Scientist: The target is an SCP2 domain-containing protein: MASRHTEGNMDQDTIALQQWIQAQTGIKRNAPGLAGIAGRLLLQVNGMQVAVMQIDDGFLELTNDSSDADAVSNFLDVVSIVDFLTGTLNPAVAMLQGKMDANGDLYFTVKTLFGLQVGQPFDPVEFMRENGDA

The starting nanobody, numbered sequentially like the target, is: QVQLVESGGGLVQAGDSLRLSCAASGLTGSIFLMGWFRQAPGREREFVASIFWSIGLTYGTDSVKGRFAISRDNAKNTMYLQMNSLKPEDTAVYYCAATVTYSDGTRKNYWGQGTQVTVSS

Folding the sequences together gives this model.
């Protein structure tokens, strides 16, 4: 096993996040900070794919289609990605603190990461609602 | 060994301007992201502004918008913070931070030693 970050007992939080994302598939959200931006952002937690965010000029949708991402954003843990998505973690701070890393089209990446901080397309209650064993 | 050296701090009066510099040396990788943080006595270190090096995009915290401007000089591996209309609440040690990307794709974070800015009323 060549994994640099063994995710033993942390799998439950990542599975819960993946299940929540699965339930959101096909739901389009207003994302006013993403006007003029189009592309696909692969989201990872500790290298494991959790979602693809499809962005189309001020709207976004979470999808499971793993094809053709323009960029990849890898988060250290579930807390970091939830804090980012809910607008409590600034992307530049996250990168400078080692809580996330970003690769691919840099212009698309930066515009997308900061654009998600506008208008909070994801409600903190949505992520922290008791989604337990549904 | 990468070193970040801040300069340009000092004692000034409210309403004055200062320009901070942060020079990066010893680079064997490429600067990905640089930023300024500050820490006032008894407070936690807080983000001020950042610049994504290759594309020049900048972002700053709300409390300094319109007063502070971040910029870079690629040829000198130097980041600047132009601070205008300084207020006593801007008094802090200002720290430079950088993320550097290496040829194997890894990224490492570095911090400077800080430069003191004191704004008297």
């Amino acid at each position: 096993m060549a994994s640099r970050h063994t995710e033993g007992n942390m799998d439950q939080d990542t599975i819960a996040l993946q299940q929540w994302i699965q339930a959101q598939t096909g739901i389009k959200r207003n994302a006013p900070g993403l006007a003029g931006i189009a592309g696909r952002l692969l989201l990872q937690v500790n290298g494991m794919q959790v979602a693809v965010m499809q962005i189309d000029d001020g709207f976004l949708e979470l999808t499971n289609d793993s094809s053709d991402a323009d960029a990849v954003s890898n988060f250290l843990d579930v807390v970091s990605i939830v804090d980012f998505l809910t607008g409590t973690l600034n992307p530049a701070v996250a990168m400078l603190q080692g809580k996330m890393d970003a690769n691919g089209d840099l212009y698309f990446t930066v515009k997308t990461l900061f654009g998600l901080q506008v208008g909070q397309p994801f409600d903190p209650v949505e992520f922290m609602r008791e989604n337990g064993d549904a | 060994q990468v070193q970040l050296v801040e300069s340009g701090g000092g004692l000034v009066q409210a309403g004055d301007s200062l320009r901070l510099s942060c020079a990066a040396s010893g680079l064997t990788g490429s600067i990905f992201l640089m930023g300024w943080f500050r820490q006032a006595p008894g407070r936690e270190r807080e983000f001020v502004a950042s610049i994504f090096w290759s594309i020049g995009l900048t972002y700053g915290t709300d409390s300094v918008k319109g007063r502070f401007a971040i910029s870079r000089d690629n040829a000198k591996n130097t980041m600047y913070l132009q601070m205008n209309s300084l207020k006593p609440e801007d008094t802090a040690v200002y720290y430079c931070a950088a993320t550097v990307t290496y040829s194997d794709g890894t990224r490492k974070n570095y911090w400077g030693q800080g430069t003191q800015v004191t704004v008297s009323s």

Colleague: However plausible they seem, the structures and binding effects here are computed, not measured.

Scientist: Can you tell me how binding shifts, if at all, with F to L at position 52, in the binder's CDR2?

Colleague: It shifts sharply downward in the prediction. F52 rests against the target's A92, M95, V110 and F114, and the leucine mutant has no reliable pose. That hydrophobic patch may need a broad aromatic ring. The starting design remains our baseline.

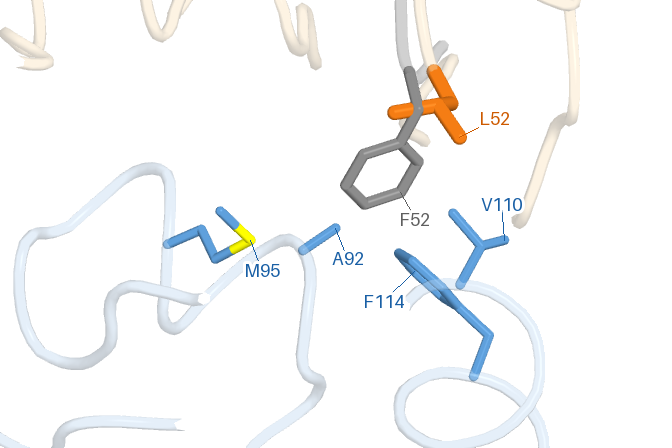
F to L at position 52 near target A92, M95, V110 and F114, with the old side chain gray, the new one orange and target residues blue. Here and below, any dashes link polar atoms that lie close in one sampled model; only those that persist from model to model count as bonds in the text.

Scientist: Up, down or flat: binding after N to Y at position 109, in CDR3?

Colleague: Up, as modelled. N109 touches the target's L96 and hydrogen-bonds to its backbone. Tyrosine gives up that bond but lies against both L96 and G98, while the binder's T99 gains a hydrogen bond to the target's M95 backbone. Either gain could explain the result. This mutant becomes the baseline.

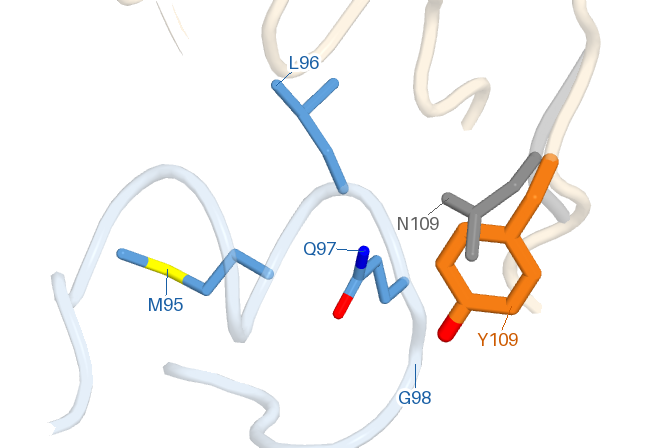
N to Y at position 109, with target M95, L96, Q97 and G98.

Scientist: Take F to L at position 32, Y to R at 59, T to L at 99 and Y to L at 109. True or false: this mutant binds more poorly than the baseline?

Colleague: True, it is predicted to bind far more poorly, so the baseline stays. The old residues span all three CDRs: F32 meets target M95 and L106, Y59 meets V110 and F114, T99 bonds to the M95 backbone, and Y109 covers L96 and G98. The mutant cannot be placed reliably. Losing three rings and a hydroxyl may be too much, but no single edit can be blamed.

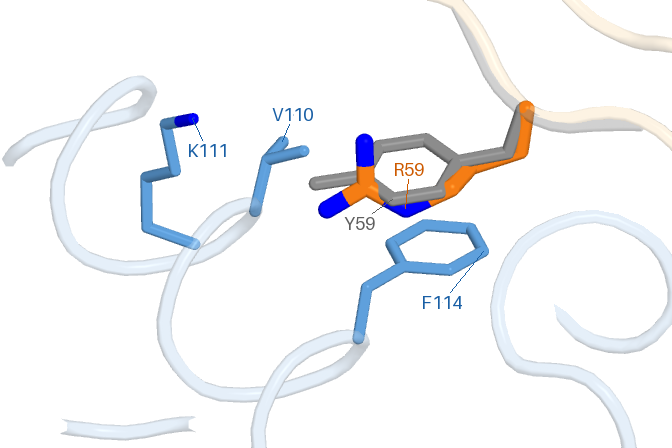
Y to R at position 59, laid onto the earlier design's pose, with target V110, K111 and F114.

Scientist: Does binding rise after I to F at position 55 and Y to L at 59, both in CDR2?

Colleague: No, predicted binding falls steeply, and neither edit is kept. I55 sits against the target's L106, Y107 and V110, and Y59 against V110 and F114. No dependable pose emerges for the mutant. Both replacements are hydrophobic, which suggests that shape matters here too.

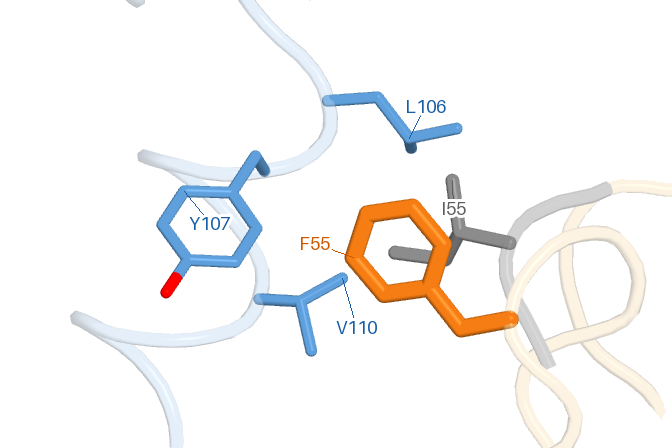
I to F at position 55, with target L106, Y107 and V110.

Scientist: In what direction, if any, does Y to D at position 59 alone move binding?

Colleague: Far downward, by the prediction, so the baseline holds. Tyrosine covers the target's V110 and F114, whereas aspartate reaches only F114. Uncovering V110 and bringing a charge beside hydrophobic residues is probably costly in this setting.

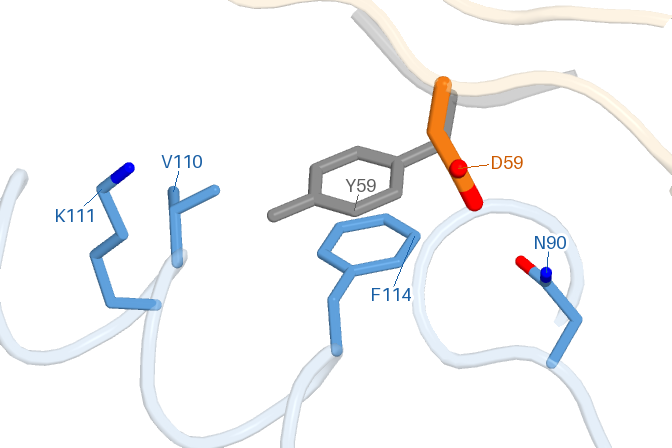
Y to D at position 59, with target N90, V110, K111 and F114.

Scientist: How does binding shift, if at all, with G to N at position 35, S to L at 54, L to R at 57 and R to N at 107?

Colleague: The computed shift is strongly downward, and none is retained. G35 and S54 only graze the target's L96 and L106, respectively. L57 lies on target Y107, V110 and K111, and the binder's R107 bonds to the target's A102 backbone. The mutant has no trustworthy pose, so crowding at the two small residues, or repulsion between R57 and target K111, is only a guess.

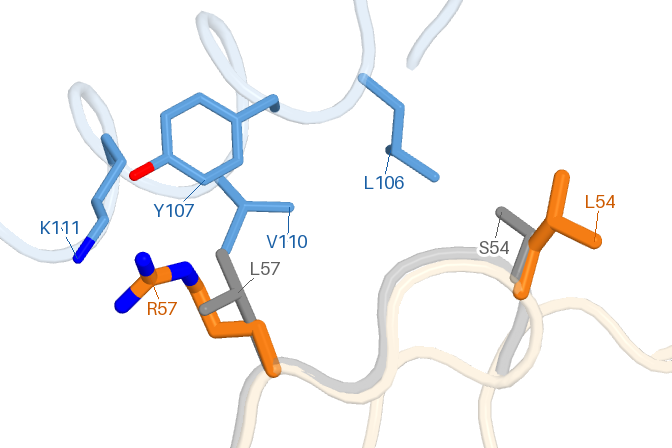
L to R at position 57 and S to L at 54, laid onto the earlier design's pose, with target L106, Y107, V110 and K111.

Scientist: Up, down or flat after F to Y at position 32, in CDR1, and R to K at 107, in CDR3?

Colleague: Up in the prediction, making this the baseline. Y32 keeps the contact with target L106, loses M95 and adds a hydrogen bond to the A102 backbone. In the previous baseline R107 bonds only to that backbone, while K107 also forms a salt bridge with target D101 and a hydrogen bond with N103. Both edits seem to suit this strand's polar groups, and their effects cannot be separated.

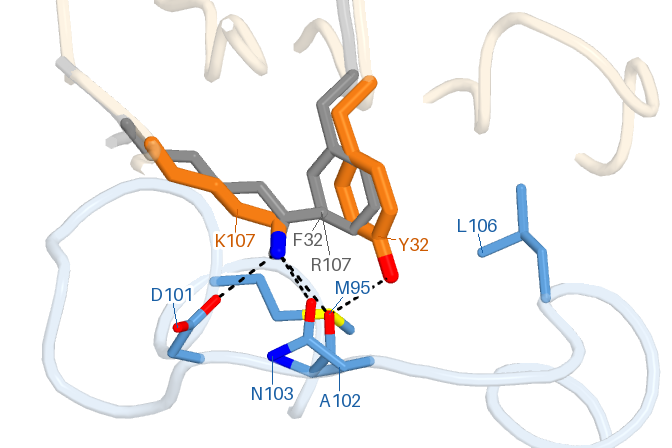
R to K at position 107 and F to Y at 32, with target M95, D101, A102, N103 and L106.

Scientist: Is it true or false that L to F at position 57 with Y to D at 59 weakens binding?

Colleague: False, predicted binding is comparable, and the baseline is unchanged. L57 touches target Y107 and V110, while F57 covers V110 and F114. D59 leaves V110, keeps F114 and hydrogen-bonds to target N90. The new ring may take over the tyrosine's job, making aspartate tolerable. Meanwhile, the binder's Y32 loses its backbone bond, and framework F47 loses contact with target N90 and A92.

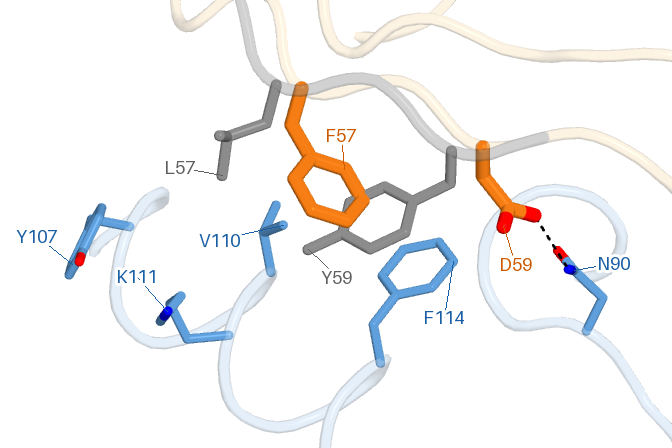
L to F at position 57 and Y to D at 59, with target N90, Y107, V110, K111 and F114.

Scientist: Does binding rise with L to F at position 57, Y to D at 59, T to E at 101 and Y to N at 109?

Colleague: Yes, it is predicted to rise, and all four enter the baseline. F57 and D59 make the same trades as before. In CDR3, T101 has no stable contact and E101 just brushes target N103. Y109 by now touches only target G98, whereas the restored asparagine meets L96 and bonds to the M95 backbone. The CDR3 pair appears to tip the balance, though neither edit is isolated, so the best residue at 109 may depend on its surroundings.

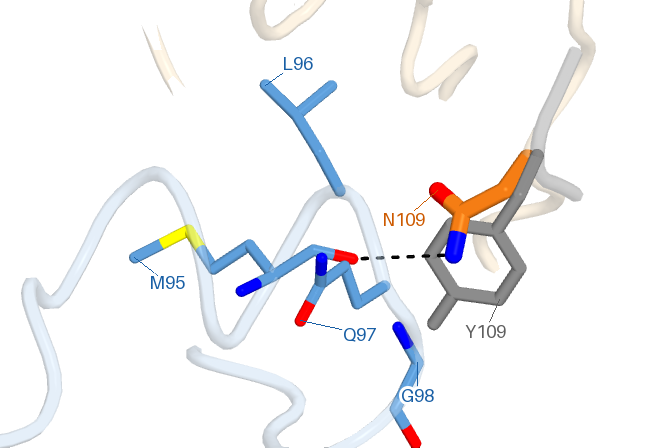
Y to N at position 109, with target M95, L96, Q97 and G98.

Scientist: Which way, if any, does L to Y at position 33, in CDR1, move binding?

Colleague: Steeply downward, as computed, so L33 stays. Both side chains contact the target's A92, M95 and L96. Target A92 loses the binder's F52 and gains F47, while the binder's A97 settles against L96. These small changes do not explain so large a drop, though a bulky, polar-tipped ring may fit poorly here.

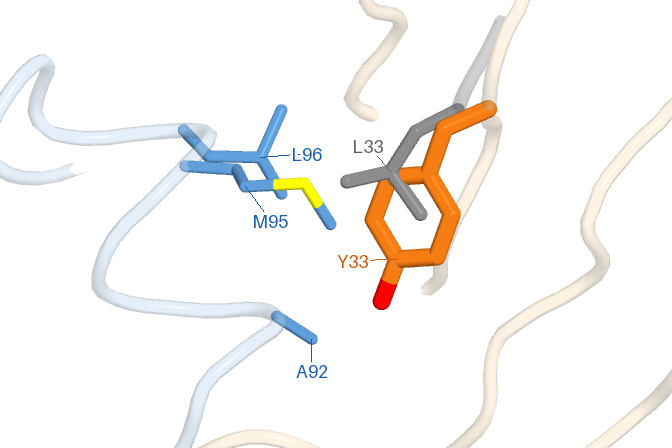
L to Y at position 33, with target A92, M95 and L96.

Scientist: Can you say how binding shifts, if at all, with L to I at position 33, S to G at 54, F to V at 57 and K to E at 107?

Colleague: It is expected to shift downward, so the baseline stands. I33 and G54 keep their predecessors' contacts, but V57 holds target V110 without reaching F114. E107 keeps the bond to the target's A102 backbone, loses N103 and puts a negative charge beside D101 in place of the salt bridge. Contacts elsewhere come and go. Repulsion and the missing ring are plausible causes.

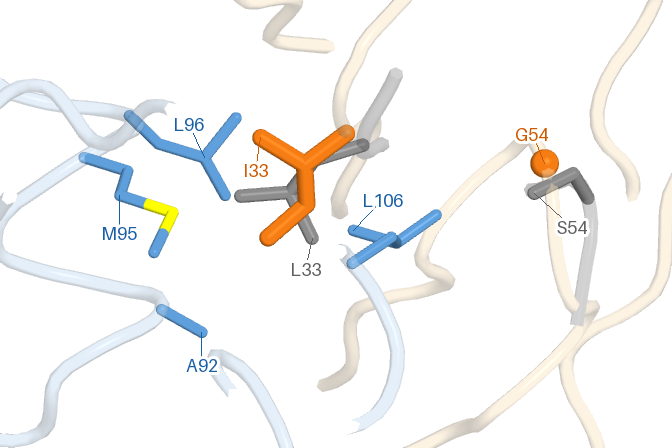
L to I at position 33 and S to G at 54, with target A92, M95, L96 and L106.

Scientist: Up, down or flat after A to Y at position 97, T to S at 99, G to N at 105 and K to R at 107, all in CDR3?

Colleague: Far down in the prediction, and none carries forward. Y97 presses on target L96, which alanine only skims, and the binder's W111 joins it. S99 and N105 lose their predecessors' faint contacts, while R107 keeps target D101 and A102 but loses N103. The binder's L33 comes off M95 and L96, and N109 loses its backbone bond. The added bulk may displace more useful contacts.

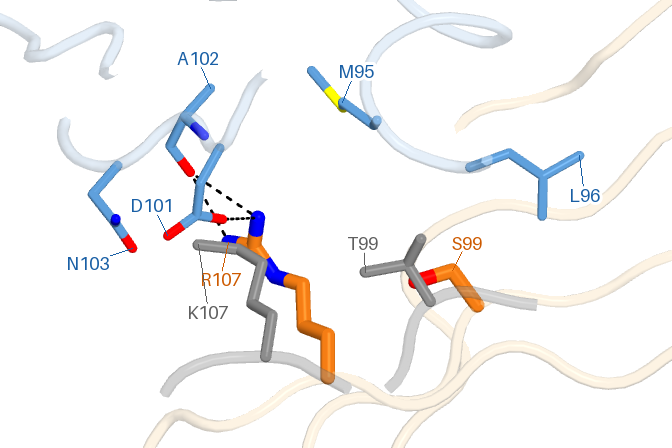
K to R at position 107 and T to S at 99, with target M95, L96, D101, A102 and N103.

Scientist: True or false: the mutant with M to Y at position 34 and F to Q at 52 binds more poorly than the baseline?

Colleague: True, as predicted, so it is set aside. M34, in CDR1, hardly reaches target L96, and Y34 makes no lasting contact. Q52 touches target L106 and V110 but gives up A92, M95 and F114. That lost hydrophobic coverage is a likely cause, although Y34 may contribute.

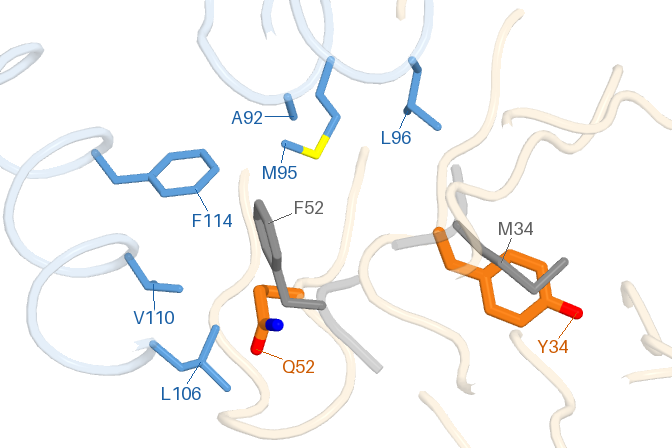
F to Q at position 52 and M to Y at 34, with target A92, M95, L96, L106, V110 and F114.

Scientist: Does binding rise after F to W at position 52?

Colleague: No, modelled binding stays about flat, and F52 remains. Tryptophan keeps all four of phenylalanine's partners and adds target P91 and L106. There seems to be room for a larger ring, but extra contact need not bring a benefit.

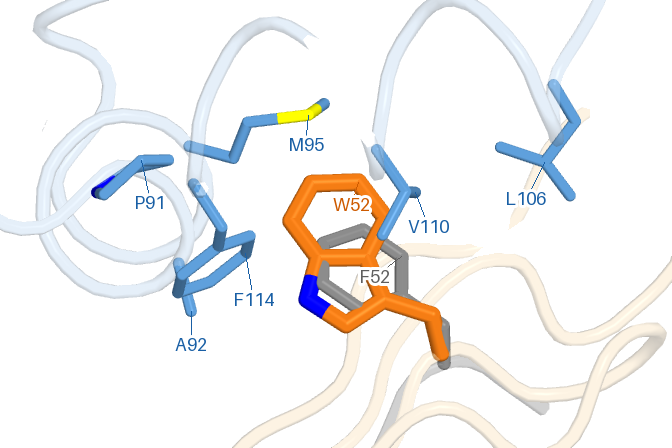
F to W at position 52, with target P91, A92, M95, L106, V110 and F114.

Scientist: In what direction, if any, does binding move with L to F at position 33, S to L at 50, F to G at 57 and D to K at 59?

Colleague: Sharply downward, by the computation, leaving the baseline in place. There, L33 sits on target A92, M95 and L96, S50 grazes A92, F57 covers V110 and F114, and D59 bonds to N90. The mutant finds no convincing pose. It may crowd A92 while uncovering V110 and F114.

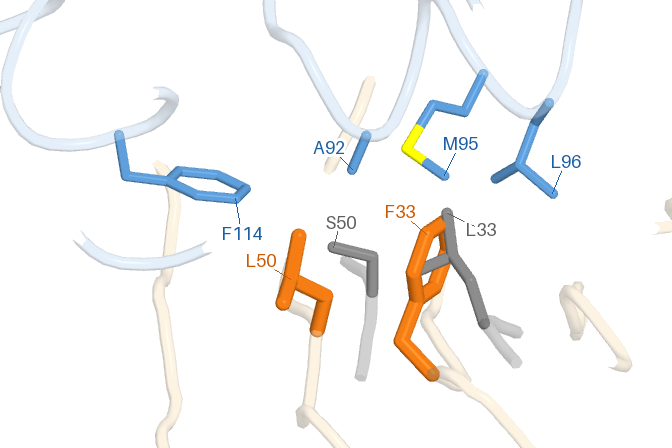
L to F at position 33 and S to L at 50, with target A92, M95, L96 and F114.

Scientist: How does binding shift, if at all, with F to S at position 52?

Colleague: It shifts downward in the prediction, so F52 is kept. Of the ring's four target partners, serine only brushes V110. The binder's F47 and T99 gain contacts with target N90 and M95, apparently without making up the loss. The contacts do not explain why leucine, on an earlier baseline, costs more than serine.

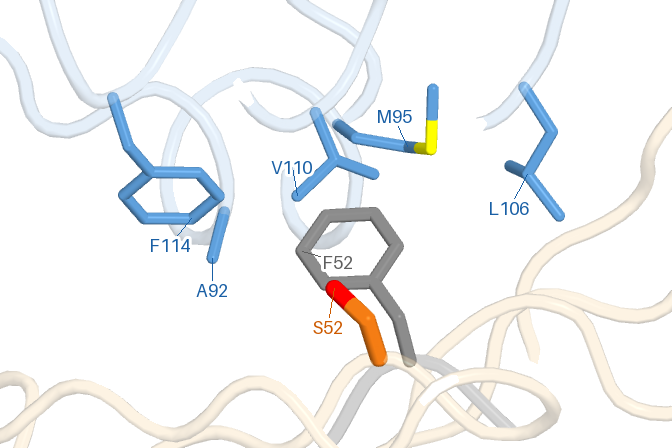
F to S at position 52, with target A92, M95, L106, V110 and F114.

Scientist: Which design is best overall?

Colleague: The current baseline, which has a confidently modelled interface and is predicted to bind far better than the start. It carries F to Y at position 32, L to F at 57, Y to D at 59, T to E at 101 and R to K at 107, with 109 back to asparagine.

Its sequence is: QVQLVESGGGLVQAGDSLRLSCAASGLTGSIYLMGWFRQAPGREREFVASIFWSIGFTDGTDSVKGRFAISRDNAKNTMYLQMNSLKPEDTAVYYCAATVEYSDGTKKNYWGQGTQVTVSS

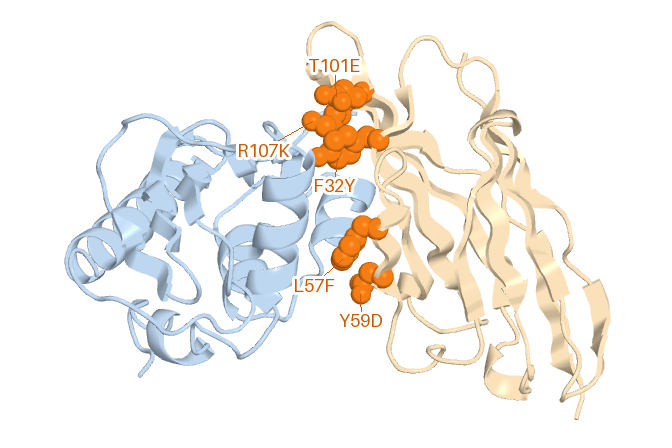
The final complex, with the target pale blue, the binder pale orange and side chains that differ from the start as orange spheres.

Scientist: What does this target want from a binder?

Colleague: The predictions favor well-fitted hydrophobic side chains over its helices. That means F or W at binder position 52, leucine at 33 against target A92, M95 and L96, and a ring at 57 or 59 over target V110 and F114. The binder's Y32, I55 and framework F37 and F47 complete that surface. Around it, they favor polar partners: lysine at 107 for target D101, A102 and N103 and, in the final setting, asparagine at 109 for the M95 backbone. Aspartate at 59 is tolerated alongside F57, where it bonds to target N90.

They disfavor a nonaromatic residue at 52, tyrosine at 33 and leaving both 57 and 59 without a ring. Less certainly, since the evidence comes from combined edits, they also argue against bulk at 97 and a negative charge at 107.